Interviewer: The target is the PTS sugar transporter subunit IIB from Erysipelothrix sp.: MIKILCACASGAGSSLLMEMATKKALKSLGVSDSDMKVDHCPLGEAKGQYKQYDALLVGKNFADGSDFVKIAESGFPVLGIRNMMSKDEIAAAIDASGILK

The starting nanobody, numbered sequentially along its chain, is: QVQLQESGGGLVQAGDSLRLSCAASGRISSNYTMGWFRQAPGKEREFVAGIVWGRGYTHYADFVKGRFTISRDNVKNTVYLQMNSLKPEDTAVYYCAASRLIVAKLDEDYVDYWGQGTQVTVSS

Modelled complex:
Amino acid sequence: MIKILCACASGAGSSLLMEMATKKALKSLGVSDSDMKVDHCPLGEAKGQYKQYDALLVGKNFADGSDFVKIAESGFPVLGIRNMMSKDEIAAAIDASGILK
Amino acid sequence: QVQLQESGGGLVQAGDSLRLSCAASGRISSNYTMGWFRQAPGKEREFVAGIVWGRGYTHYADFVKGRFTISRDNVKNTVYLQMNSLKPEDTAVYYCAASRLIVAKLDEDYVDYWGQGTQVTVSS
């Protein structure tokens, strides 16, 4: 089971699109629907939830926040994404992180 | 605080090879993305190559076309750029760069630390 948390700034619309893109990215990397869990949360809640997951995805505009910098420096995979609707960018970042190996 | 020190620049002839080095001082975690940018006179600084420190995942600008190779040495805390088949249009100041995040497409907006730059000049 691969578990991804998407940290987003606002409401359900963009969060849903980001989850869909992340699920497509995992599928393109060979992860079946039954072997993935993709959730989202508000930016301020990520620090209390991220340990339940294998990686944290955050949009480039928010990646400089002190919470995300601290999480990354602890060694937990924090992936910076420019286009949160790009399955290709998200797939490349997941591959670069090494969480599937 | 990470400090980046480039070396290995110089004057070479077209077709030559050159290897740039970037020594990092301070802690480099597996989550850093390191890379190289360049700026020719009168032009904007542009991405050349990037590498994720922990996994060694690499990414290149399209103009590289297999001529340049980025690598790193965990023991020496050093990133390299091997530049082969150099052309006069490769003449630029080359900058080492580091981001504290895993990114597959490094750009200036992600860069947290910059080196001072090293000049590469390719004569015809």
């Amino acid at each position: 089971m691969i578990k991804i948390l998407c940290a987003c700034a606002s409401g359900a619309g963009s969060s849903l699109l980001m989850e869909m893109a992340t699920k497509k990215a995992l599928k393109s990397l060979g992860v079946s629907d039954s072997d993935m869990k993709v959730d989202h949360c508000p930016l301020g809640e990520a620090k209390g939830q991220y340990k339940q997951y294998d990686a944290l995805l955050v949009g480039k505009n928010f990646a400089d926040g002190s919470d995300f910098v601290k999480i990354a420096e602890s060694g937990f995979p924090v992936l910076g994404i420019r286009n949160m609707m790009s399955k290709d960018e998200i797939a490349a970042a997941i591959d670069a992180s090494g969480i599937l190996k | 605080q990470v400090q980046l020190q480039e070396s290995g620049g110089g004057l070479v002839q077209a077709g030559d090879s050159l290897r740039l080095s970037c020594a990092a001082s301070g802690r480099i975690s597996s989550n850093y993305t390191m890379g190289w940018f360049r700026q020719a006179p009168g032009k904007e600084r542009e991405f050349v190559a990037g590498i994720v420190w922990g996994r060694g995942y690499t990414h290149y600008a399209d103009f590289v076309k297999g001529r340049f190779t980025i690598s790193r040495d965990n023991v020496k805390n050093t990133v390299y750029l091997q530049m082969n088949s150099l052309k006069p249009e490769d003449t630029a100041v080359y900058y080492c760069a580091a981001s504290r995040l895993i990114v597959a497409k490094l750009d200036e907006d992600y860069v947290d630390y910059w080196g001072q730059g090293t000049q590469v000049t390719v004569s015809s």

Designer: All structures and outcomes here are computed predictions, judged at the interface, rather than measurements.

Interviewer: The first candidate makes three CDR3 swaps: L101W, I102V and Y110I. Leu101 touches the target's Ala63 and Val78, Ile102 pairs backbones with Val78 and Gly80, and Tyr110 meets Lys60 and Gly80 while hydrogen-bonding to Arg82's backbone. What happens?

Designer: It underperforms the start in silico. Trp101 adds target Phe68, Val69 and Ala72, and Val102 keeps the pairing, but Ile110 retains only Lys60. Losing that ring may matter, though no swap is isolated.

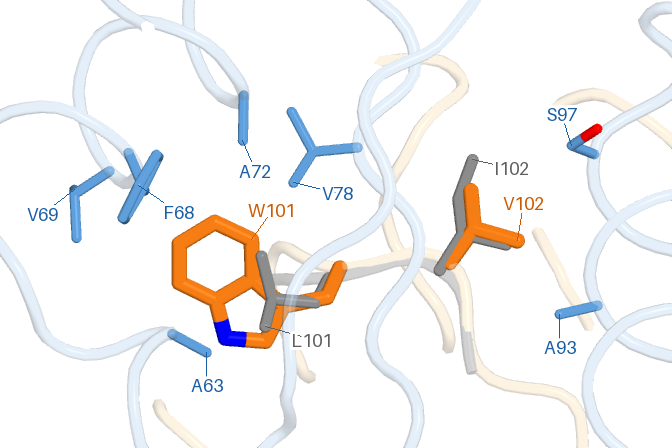
I102V and L101W near target Ala63, Val78 and Ser97, with old side chains gray, new ones orange and target residues blue. Only one of the repeated predictions is pictured each time, with dashes for its possible hydrogen bonds; some don't hold up in repeat predictions, and the text doesn't count them.

Interviewer: What about Y110R alone, replacing that same tyrosine?

Designer: It is expected to reduce affinity sharply, and no reliable binding pose emerges. A positive charge probably sits badly beside the target's Lys60 and Arg82.

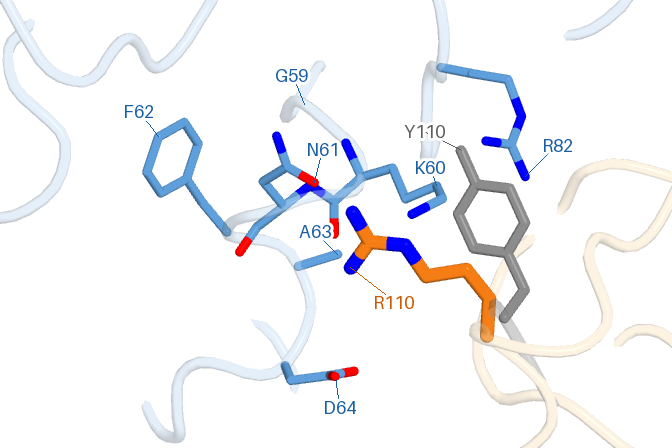
Y110R laid onto the earlier pose, near target Lys60 and Arg82.

Interviewer: And K105Y? This CDR3 lysine has no lasting target contact.

Designer: That outperforms the start in silico and becomes the best design so far. Tyr105 rests against target Glu89, plausibly offering a broad, firm surface where lysine was too mobile.

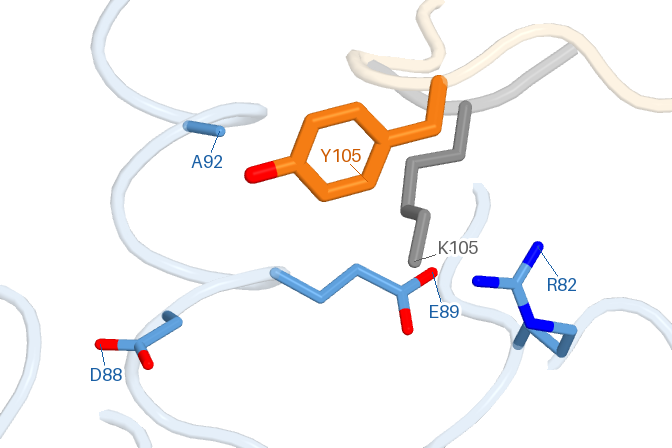
K105Y near target Arg82, Glu89 and Ala92.

Interviewer: Next come T33S, Y57I and L101F. CDR1's Thr33 makes no steady contact, CDR2's Tyr57 touches target Ala96, and Leu101 meets Ala63 and Val78.

Designer: Affinity is expected to fall. Ser33 stays uninvolved, Ile57 keeps Ala96, and Phe101 spreads to target Phe68, Val69 and Ala72, while Tyr105 loses Glu89. The extra bulk may shift the loop.

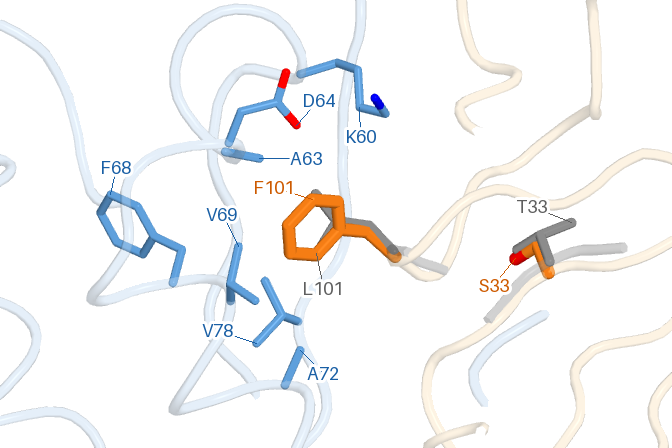
L101F and T33S with target Ala63, Phe68, Val69 and Val78.

Interviewer: How about Y57L with Y105E, replacing the tyrosines on target Ala96 and Glu89?

Designer: The pair underperforms badly in silico. Leu57 still reaches Ala96, but Glu105 finds no stable partner, perhaps repelled by Glu89.

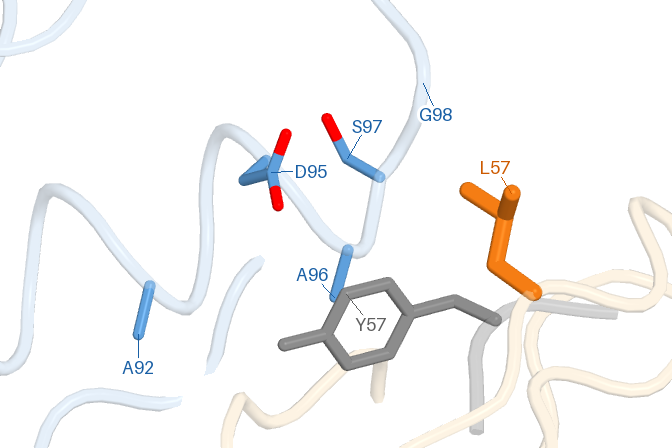
Y57L near target Asp95 and Ala96.

Interviewer: What does A104T do? Ala104 in CDR3 sits against the target's helical Ala92 and Ala93.

Designer: Predicted affinity is about unchanged, so the swap is not kept. Threonine holds the same contacts and appears to fit, although the binder's Asn31 loses its hydrogen bonds to target backbone.

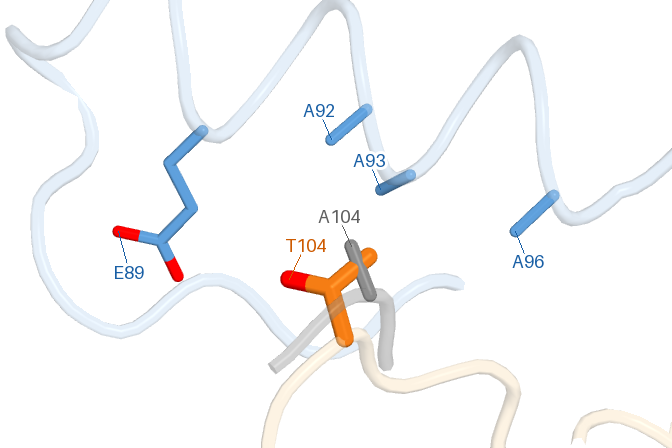
A104T near target Ala92 and Ala93.

Interviewer: Consider N31V with Y105F. CDR1's Asn31 hydrogen-bonds to the backbone of target Ala72, Phe76 and Val78, and Tyr105 touches Glu89.

Designer: This candidate is expected to reduce affinity. Val31, with no polar side chain, loses those bonds, and Phe105 trades Glu89 for Ala92. Either could be responsible.

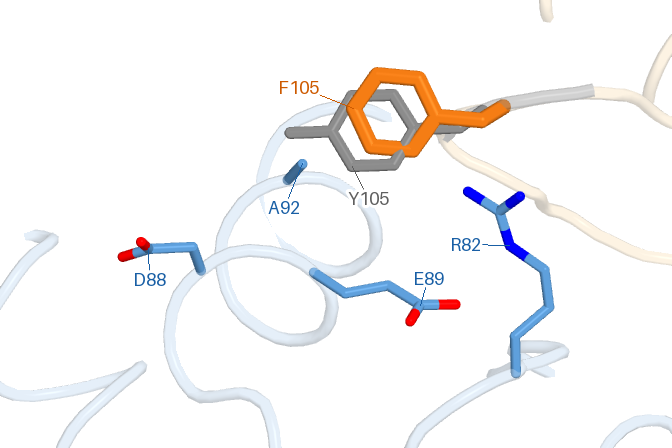
Y105F near target Glu89 and Ala92.

Interviewer: And R100P with D109E, both in CDR3? Arg100 touches target Val69, and Asp109 forms a salt bridge with Lys60.

Designer: Together they are expected to enhance affinity, giving a new best design so far. Pro100 meets Val69 and Glu73, and Glu109 exchanges the bridge for a hydrogen bond to Asn61's backbone. The binder's Tyr113 now bonds to Glu73, though Asn31 loses its earlier bonds. Proline may stiffen the loop, but the credit is shared.

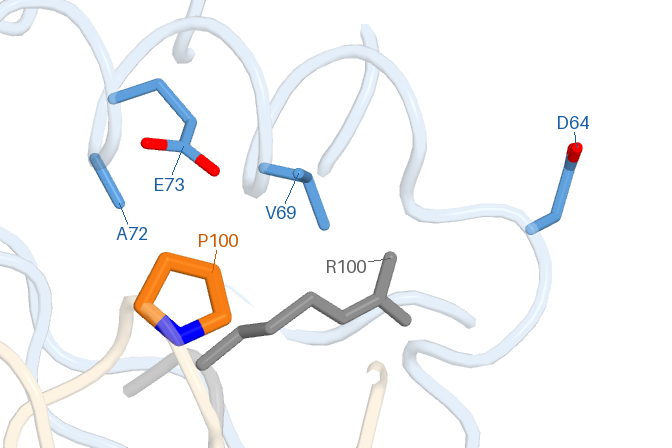
R100P near target Val69 and Glu73.

Interviewer: What of I102F? Besides its backbone pairing, Ile102 nestles among target Pro77, Leu79, Ala96 and Ser97.

Designer: It underperforms by a wide margin in silico. Phe102 keeps the pairing and most neighbors, losing Pro77. The ring is probably too bulky for this space between strand and helix.

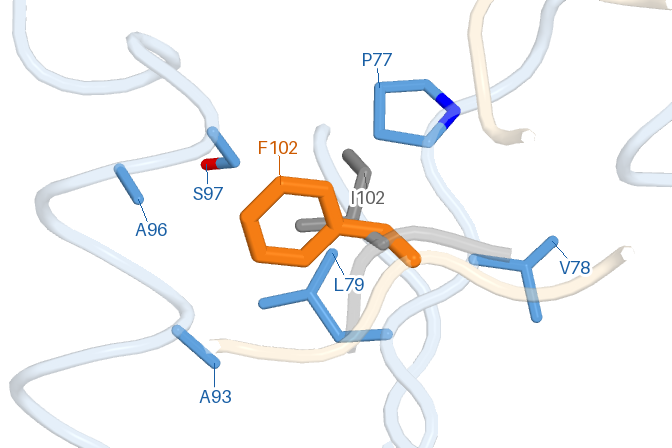
I102F near target Leu79, Ala96 and Ser97.

Interviewer: Then Y57W and D112N? Tyr57 touches target Ala96, and CDR3's Asp112 grazes Val69.

Designer: The candidate performs about level in silico and is not adopted. Trp57 adds Ala92 and a hydrogen bond to Asp95, and Asn112 settles against Val69. The added contacts bring no evident benefit.

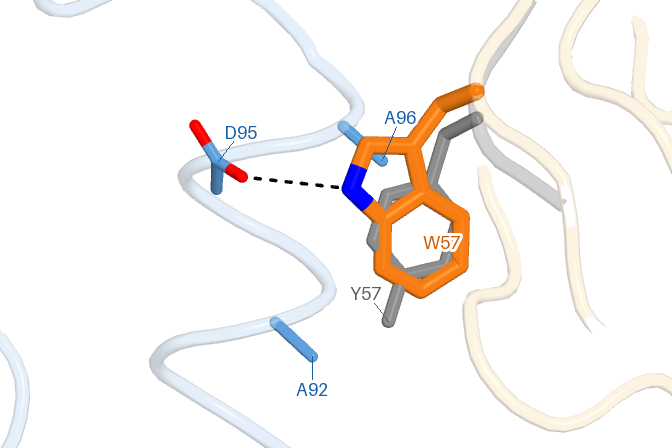
Y57W near target Ala92, Asp95 and Ala96.

Interviewer: Take Y105E, E108P and E109D. Tyr105 now spans target Arg82, Glu89 and Ala92, Glu108 has no steady partner, and Glu109 bonds to Asn61.

Designer: These are expected to reduce affinity. Pro108 remains uninvolved, and Asp109 leaves Asn61 for Lys60. Glu105 keeps only Glu89, again suggesting unfavorable like charges.

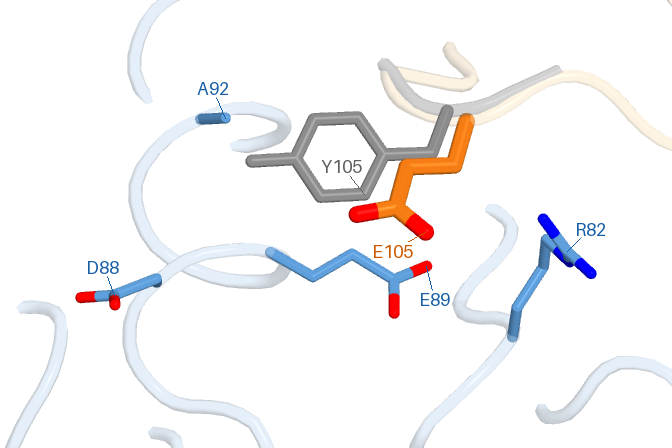
Y105E near target Arg82, Asp88 and Glu89.

Interviewer: Suppose Y105W comes with the reversions P100R and E109D. Pro100 touches target Val69 and Glu73, and the other two have the partners just described.

Designer: That underperforms in silico. Trp105 covers Asp88, Glu89 and Ala92 and bonds to Arg82 through backbone. However, Arg100 and Tyr113 lose Glu73, and Asp109 only brushes Lys60, so the reversions may outweigh anything tryptophan offers.

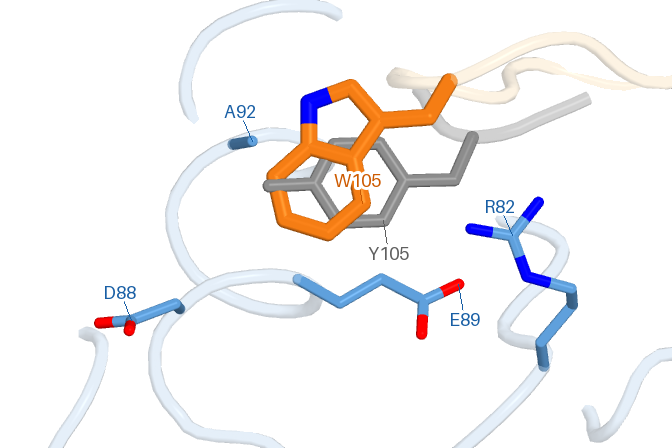
Y105W near target Arg82, Asp88, Glu89 and Ala92.

Interviewer: And V103A? This CDR3 valine only skims target Gly80.

Designer: A large drop in affinity is expected. Ala103 skims Gly80 too, so local contacts don't explain it. Elsewhere, the binder's Arg55, Tyr105 and Tyr113 lose contacts, hinting that valine supports the loop's shape.

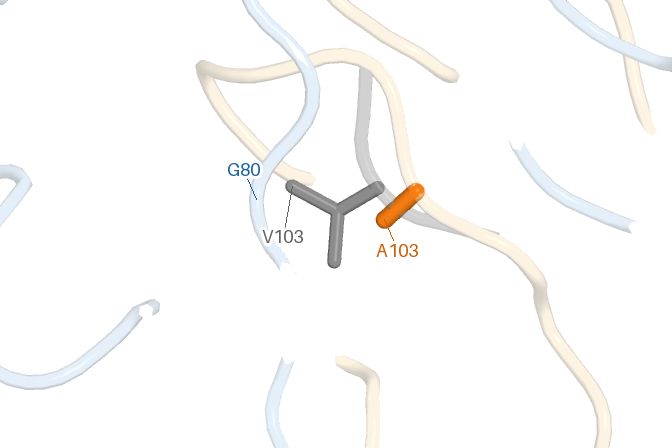
V103A beside target Gly80.

Interviewer: What about Y57H with Y105G, removing the tyrosines at target Ala96 and around Glu89?

Designer: In silico, it underperforms. His57 keeps Ala96, while Gly105 scarcely reaches Arg82. The missing ring at 105 is the likelier cause.

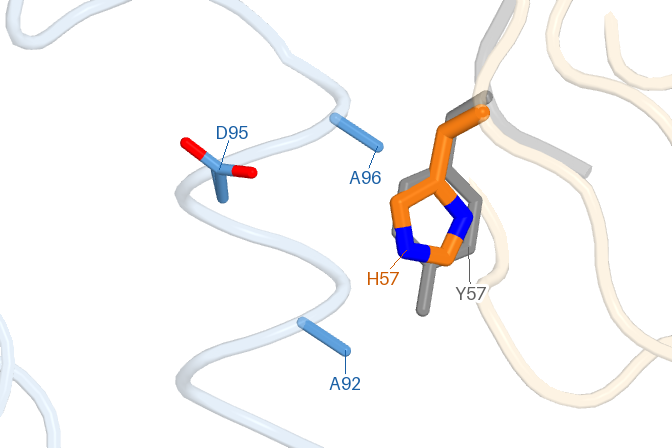
Y57H near target Asp95 and Ala96.

Interviewer: Now R55Y, D112I and Y113W. CDR2's Arg55 forms a salt bridge with target Asp95 but lies near Lys101, Asp112 grazes Val69, and Tyr113 bonds to Glu73.

Designer: The set is expected to reduce affinity. Tyr55 bonds to Lys101 but gives up the bridge, Ile112 makes only glancing contacts, and Trp113 touches Glu73 without bonding. Those lost polar links may be the cost.

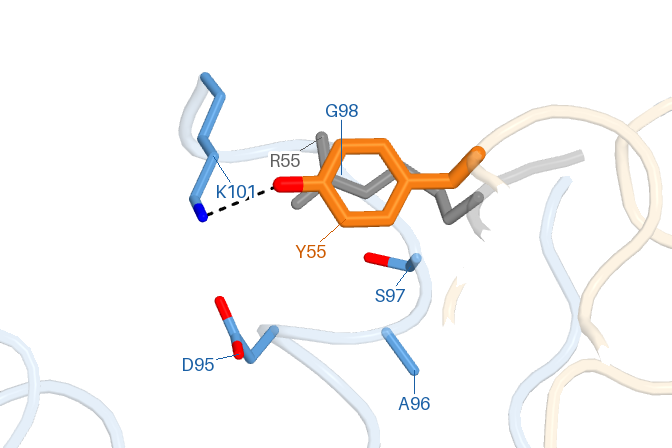
R55Y near target Asp95, Ala96 and Lys101.

Interviewer: How do V52E and I102G fare? CDR2's Val52 brushes target Ala96, and Ile102 fills the space by Leu79.

Designer: They underperform severely in silico, with no dependable pose. Glycine probably empties that space and loosens the backbone pairing, while glutamate may bring unwelcome charge to a nonpolar patch.

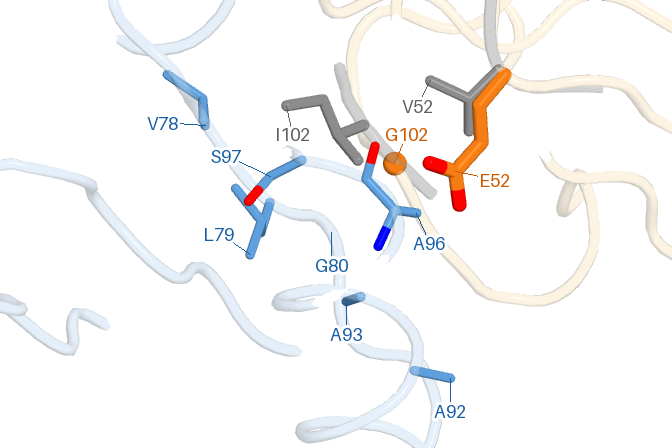
I102G and V52E laid onto the earlier pose, near target Leu79 and Ala96.

Interviewer: And Y57R, I102V and Y110F? Tyr57 touches target Ala96, Ile102 sits by Pro77 and Leu79, and Tyr110 now meets Gly80 and bonds to Ile81's backbone.

Designer: This combination is expected to enhance affinity and is kept. Arg57 adds Ala92, and Val102 loses Pro77 but preserves the pairing. Phe110 gives up the hydrogen bond and lies across Lys60, Ala63, Gly80, Ile81 and Arg82. That broader fit may help, though no swap is isolated.

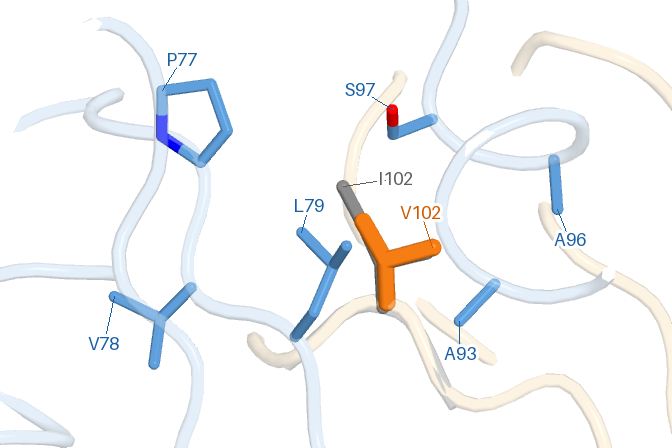
I102V near target Pro77, Leu79 and Ala96.

Interviewer: Which design comes out best overall?

Designer: That one, carrying Y57R, R100P, I102V, K105Y, D109E and Y110F. It far outperforms the start in silico, with a confidently predicted interface: QVQLQESGGGLVQAGDSLRLSCAASGRISSNYTMGWFRQAPGKEREFVAGIVWGRGRTHYADFVKGRFTISRDNVKNTVYLQMNSLKPEDTAVYYCAASPLVVAYLDEEFVDYWGQGTQVTVSS

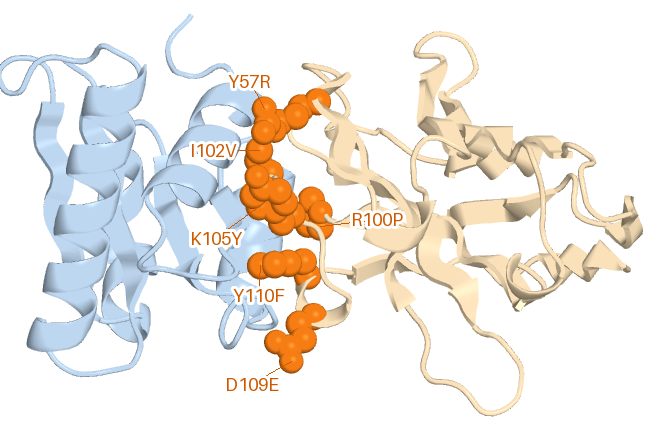
The final complex, target pale blue and binder pale orange, with changed side chains as orange spheres.

Interviewer: So what does this target want from a binder?

Designer: The predictions favor a CDR3 that pairs backbones with target Val78 and Gly80, using valine or isoleucine at binder position 102, flanked by Leu101 and Val103. They favor a small residue at 104 against target Ala92 and Ala93, tyrosine at 105 by Glu89, and an aromatic ring at 110 between Lys60 and Arg82, with acidic binder residues at 107 and 109 nearby. Pro100 and Tyr113 suit the target's Glu73, with Pro100 supported only alongside Glu109. Binder position 57 appears more flexible in what it accepts.

They disfavor arginine at 110, phenylalanine at 102 and alanine at 103. On evidence from combined swaps, they also disfavor glutamate or glycine at 105, glycine at 102 and large rings at 101, even though those rings touch more of the target.